User: A tyrosine on one of the target's strands meets both helix 1 and helix 3 of a 63-residue minibinder. The target is a bacterial DUF458 domain-containing protein.

Target sequence: MFISPTYGPLKIEQVIQRICTFMAKEGMYRIIIGTDSQPLSEGTLFVSAIVVHRIGRGGIYFYRKTYEQRPYSVKERILTETSMSLTLASEVLHLLSQDVVLFEHYRQLLEIHLDVGEKGLTREILNMVVGMVKGSGYIAHIKPEAFAASCVADKHTKSG

Starting binder: MTREEAIDIVVEASGVNPDHEEEAKEIAREFFKDVDFEEMSILSLFRRYFIKLERRLKKLFRR

Predicted structure:
Amino acid sequence: MFISPTYGPLKIEQVIQRICTFMAKEGMYRIIIGTDSQPLSEGTLFVSAIVVHRIGRGGIYFYRKTYEQRPYSVKERILTETSMSLTLASEVLHLLSQDVVLFEHYRQLLEIHLDVGEKGLTREILNMVVGMVKGSGYIAHIKPEAFAASCVADKHTKSG
Amino acid sequence: MTREEAIDIVVEASGVNPDHEEEAKEIAREFFKDVDFEEMSILSLFRRYFIKLERRLKKLFRR
């Protein structure tokens, strides 16, 4: 289900065990979750990644490929990518956490990364997916940086 | 993500023996030399570069 460069194929429970072991060392951590996609001749490939970064001192990563046997429009791809990342983040947090205190601790370390530069998205769609991430309680990171400057979801969702 | 952070992540994830860590980092630096880390998302880095580099490091250092 997931692939680890270090440990080979892993089920999600094993991924969580490796993450716990990696984070047991003293340090500051970020958990980065993102999903990207590409069209194929007979479908659409989605790739989700979990990256655990020990700030200033390396990291580990895991990825999962999901093949869908239908084409996706550009709008469908970014919405699906965002939804898959949110679902994976929720799954990771619940598996990492035995109680609400641990859940909130890990949630504060978790970031959702959105890659929007090659999709030609309207500003409205960009603001929607950023708002979905932030409305779910996660930090949203958008690349390329130029698109992050044009996103106003924080202004609209917070002020209005 | 900075260039140095990406190098550190890939080298650690590749499981390279500590005796080869600095050599692996130099290979990773060369591999990333033309990458624009200010504009490249971590997902694009992962898809385009991390998997390829990890395989290369494993081959070079027999993990």

What surrounds that tyrosine?

Reply: It is target Y61, contacted by binder A13, F46 and F50. Binder helix 1 runs past target H53 and G59, while helix 3 lies across the strands, reaching target V51, Y63 and the acidic D36 and D115. All structures and binding effects here are computed, with no binder made or assayed.

User: What does the binder variant E12A+F50P+I51F do?

Reply: It is predicted to diminish binding, so the start remains the incumbent, our best design so far. Originally, binder E12 forms a salt bridge with target R54, while F50 and I51 rest against target Y61 and Y63. The variant has no reliable placement. Proline probably disrupts helix 3, though its effect is not isolated.

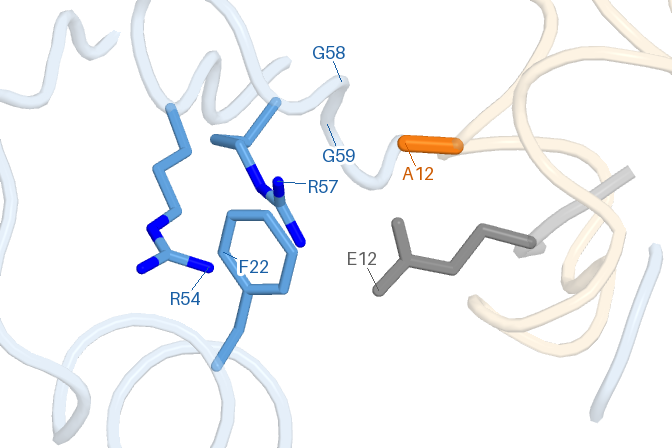
E12A near target F22, R54 and G59, with the old side chain gray, the new one orange and target residues blue. Only one of the repeated predictions is pictured each time, with dashes for its possible hydrogen bonds; some don't hold up in repeat predictions, and the text doesn't count them.

User: And R47S+I51P?

Reply: The calculation disfavors it. Serine cannot keep binder R47's salt bridge to target D36, and proline replaces a contact with target Y63. Helix distortion is again plausible, but the bound arrangement is too uncertain to tell.

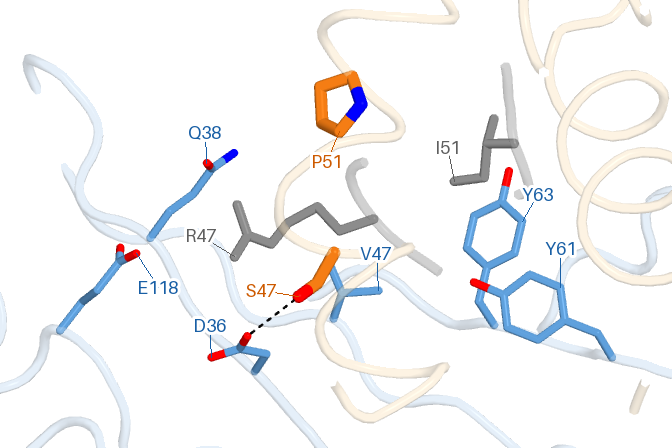
R47S+I51P with target D36, V47, Y61 and Y63.

User: What about D8Y+R63Y?

Reply: Predicted binding is about the same, and the incumbent stays. Binder D8 only grazes target G56, G58 and G59, whereas Y8 leans on target R57. Binder position 63 loses its faint touch on target T6. Together the new rings bring no evident benefit.

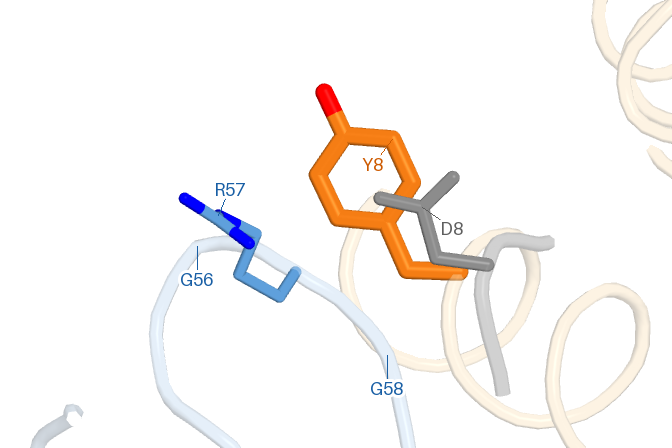
D8Y beside target G56, R57 and G58.

User: How does E39K+M40W fare?

Reply: It leaves predicted binding essentially unchanged and is not kept. Binder position 39 skims target P144 with either charge. Binder W40 reaches target E118, where methionine only brushed target K143, and binder R47 gains a hydrogen bond to target Q38. Added contacts need not improve a design.

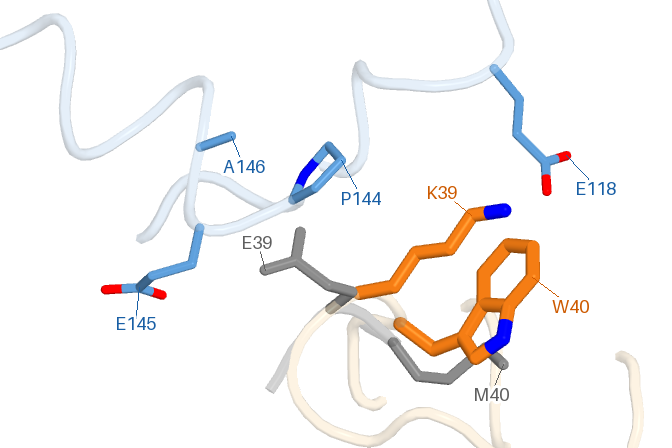
E39K+M40W near target E118, P144 and E145.

User: What happens with I42K+S44F?

Reply: Predicted binding is weaker. In the incumbent, binder I42 nestles against target V51 and H113, and binder S44 hydrogen-bonds to target D115. No dependable complex emerges for the variant. A charge at a nonpolar contact and a bulky ring at a polar one could each be responsible.

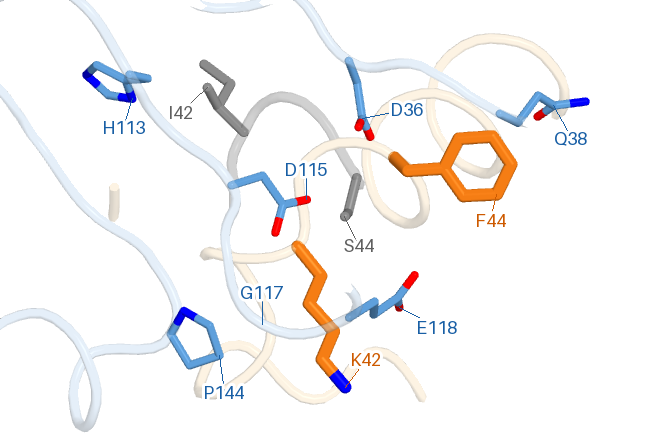
I42K+S44F overlaid on the incumbent's pose, near target D36, H113 and D115.

User: And E12G+E39Q?

Reply: This pair is predicted to boost binding and becomes the incumbent. Glycine gives up binder E12's salt bridge to target R54, its contact with F22 and its hydrogen bond to the G59 backbone. However, binder D8 gains hydrogen bonds to target H53 and the G56 backbone, and binder Q39 settles against target P144. Removing the glutamate side chain may let helix 1 seat better, but either mutation could carry the gain.

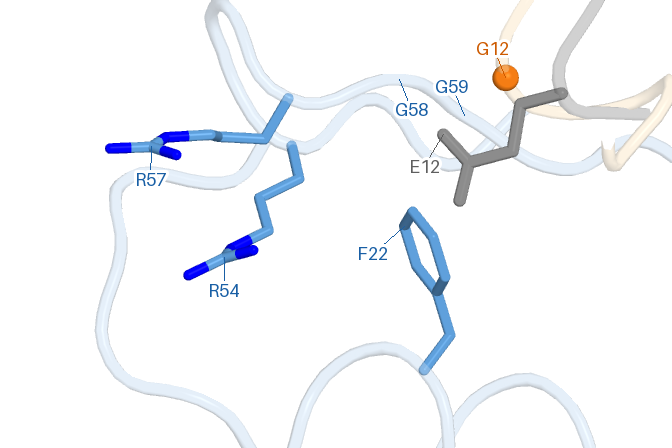
E12G beside target F22, R54, G58 and G59.

User: On that background, what does D8Q+F46V+R47L do?

Reply: Predicted binding is far stronger, and all three mutations carry forward. Binder position 47 trades its salt bridge with target D36 for leucine packing against target V47 and Y63. The smaller binder V46 still meets target Y61 and Y63, while binder Q8 keeps hydrogen bonds to target H53 and G56 but drops those to R57 and G58.

Elsewhere, binder I42 reaches target I32, the binder F50 backbone hydrogen-bonds to target Y61, and binder S44 loses its bond to target D115. A closer nonpolar fit along helix 3 is a reasonable inference, with no single mutation credited.

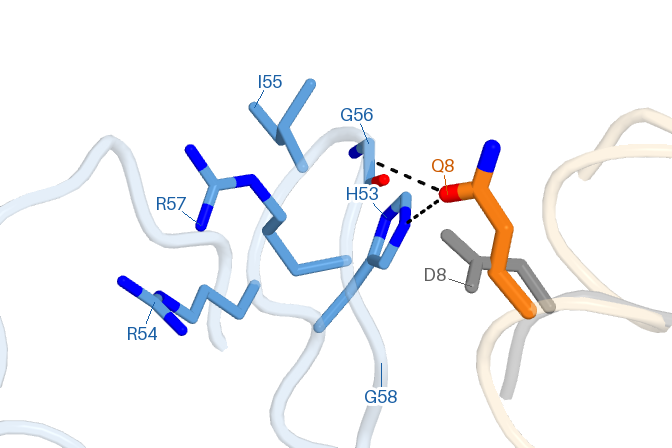
D8Q with target H53, G56, R57 and G58.

User: What about E5Q+F50Y?

Reply: It is strongly disfavored by the calculation. Binder E5 had rested on target H53, and binder F50 on target Y61. The mutations remove a charge and add a hydroxyl, but without a trustworthy pose, contacts cannot say which matters.

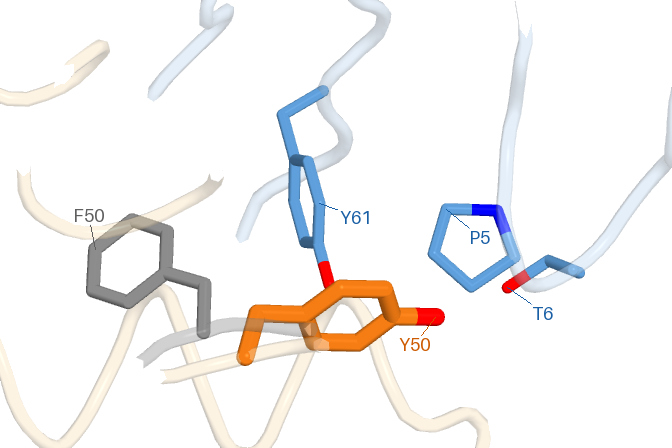
F50Y overlaid on the incumbent's pose, near target P5, T6 and Y61.

User: And G12T+A13Y+L43H?

Reply: Predicted binding is much weaker, with no settled placement. In the incumbent, binder G12 and A13 lie by target G59, and binder L43 fits against target G34, T35, D36, V47, S48 and A49. Larger residues may crowd helix 1 away, and polar histidine may suit the leucine's site poorly.

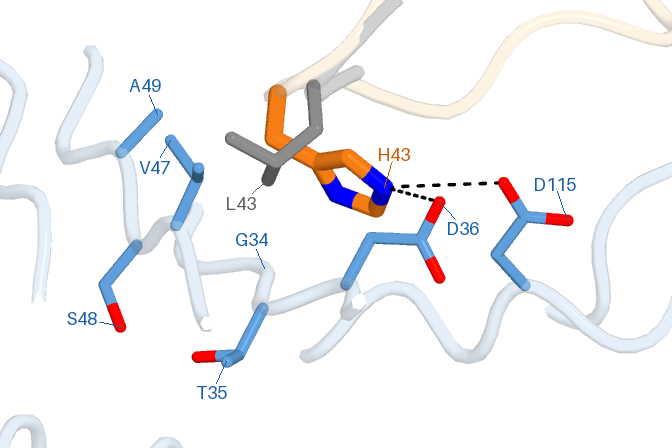
L43H among target G34, D36, V47 and A49.

User: How does E5Q+K58W compare?

Reply: It is predicted to diminish binding sharply. Tryptophan replaces a lysine that hydrogen-bonds to target T6, and the new contacts are uncertain. E5Q now appears in two heavy losses, which casts suspicion on neutralizing the glutamate beside target H53 without proving the case.

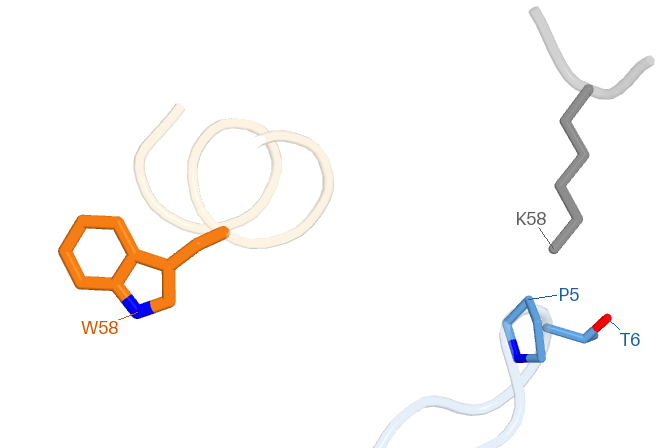
K58W overlaid on the incumbent's pose, beside target P5 and T6.

User: What does I9G+G12Y do?

Reply: The calculation disfavors it heavily and finds no convincing complex. Glycine removes binder I9's packing against target V51, H53 and G59, while tyrosine adds bulk where binder G12 skims target G58 and G59. The pair may leave a hole next to an obstruction.

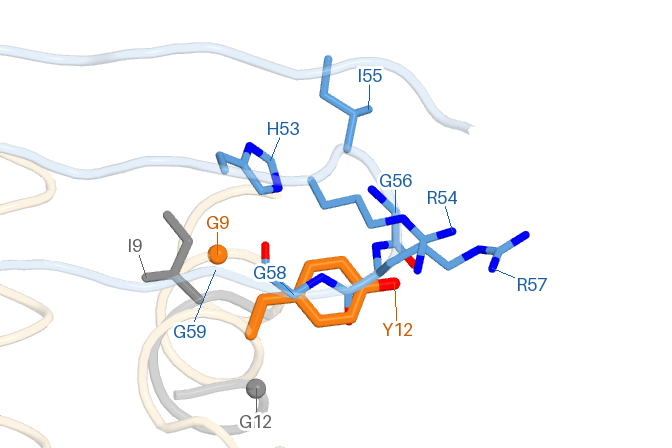
I9G+G12Y overlaid on the incumbent's pose, along target H53 through G59.

User: And E38Y+M40W?

Reply: Predicted binding is far weaker. Yet binder Y38 keeps the glutamate's backbone hydrogen bond and packing with target E145, and binder position 40 still only grazes target K143. The contacts do not explain this loss.

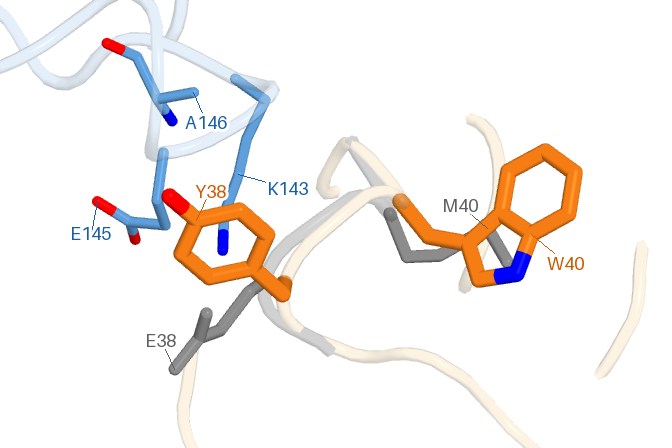
E38Y+M40W near target K143, E145 and A146.

User: What about Q8D+I9L+F50L?

Reply: It is predicted to diminish binding. Binder D8 adds a hydrogen bond to the target R57 backbone, and binder L50 retains target Y61. But binder L9 loses target V51 and touches G58 and Y61 instead. Binder A13 also lets go of target G59 and Y61, and binder E54 of target P5. The altered side-chain shapes may shift how both helices sit.

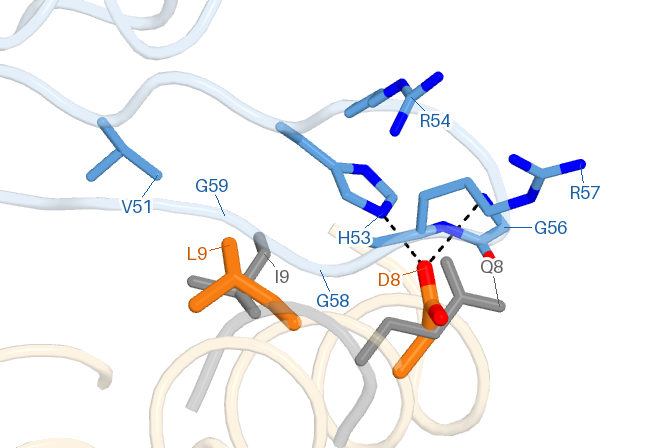
Q8D+I9L with target V51, H53, G56 and G59.

User: How does E5K+S41G+I51L fare?

Reply: The calculation strongly disfavors it, leaving its placement unresolved. The mutations reverse a charge beside target H53, remove binder S41's hydrogen bond to target D115, and reshape the side chain against target Y63. Any of these could contribute.

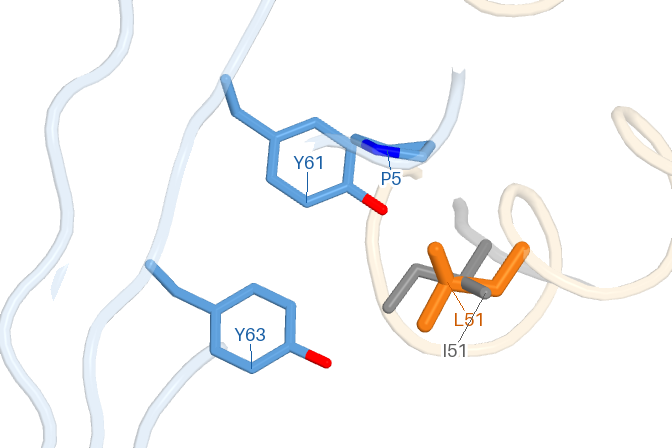
I51L near target P5, Y61 and Y63.

User: And Q8D+F50W?

Reply: It is favored by the calculation and becomes the incumbent. Binder W50 keeps the phenylalanine's contacts with target Y61 and also reaches target V51. Binder D8 regains hydrogen bonds to the target R57 and G58 backbone. The larger ring plausibly fills more nonpolar space, and a carboxylate suits backbone amides, but their contributions are not separated.

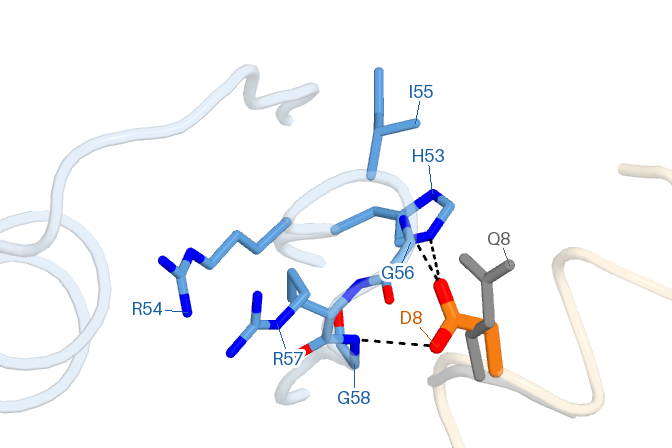
Q8D beside target H53, G56, R57 and G58.

User: What does E5D+A13R do?

Reply: Predicted binding is weaker, so the incumbent stands. Binder D5, like E5 in the incumbent, forms a salt bridge with target R30 and touches H53. Binder R13 reaches target T6 and I60 but loses alanine's backbone hydrogen bond with target G59. Binder I9 moves off target V51, and binder V46 off target Y63, suggesting that accommodating arginine disturbs the fit.

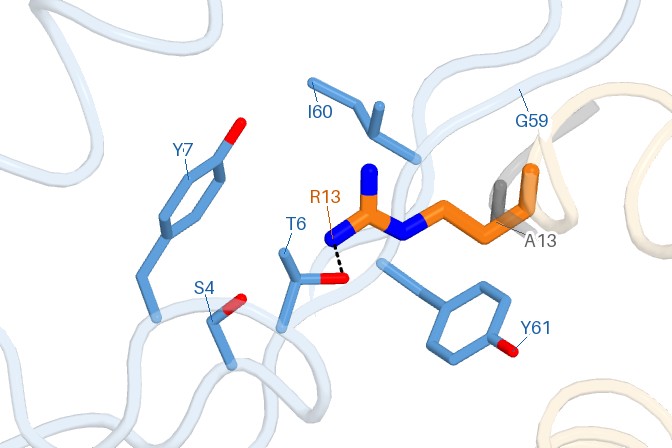
A13R with target T6, G59, I60 and Y61.

User: Which design is best overall?

Reply: The one carrying E12G+E39Q+F46V+R47L+F50W, with position 8 back at aspartate. Its predicted binding is far stronger than the start's, and its interface is modelled with confidence.

Final binder: MTREEAIDIVVGASGVNPDHEEEAKEIAREFFKDVDFEQMSILSLVLRYWIKLERRLKKLFRR

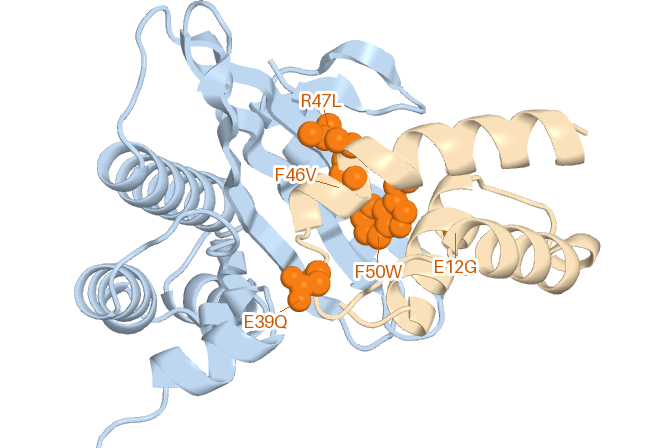
The whole final complex, with the target pale blue, the binder pale orange and side chains that differ from the start as orange spheres.

User: What does this target want from a binder?

Reply: The predictions favor a nonpolar face on helix 3. Binder I42 and L43 cover the strands around target I32, V51, G34 and A49. Aliphatic binder V46, L47 and I51 surround target Y63, and aromatic binder W50 spans target V51 and Y61.

On helix 1, they favor an acid at position 5 near target R30, aspartate or glutamine at 8 to hydrogen-bond with target H53 and G56, isoleucine at 9, and small residues at 12 and 13 beside target G59. At the edges, binder E38 and Q39 meet target E145 and P144, binder S41 hydrogen-bonds to target D36, and binder E54 and K58 to target T6.

Because the mutations come in groups, these preferences are inferences. The predictions argue against prolines in helix 3, charged or polar residues at binder 42 and 43, bulk at 12 and 13, and losing the acid at 5.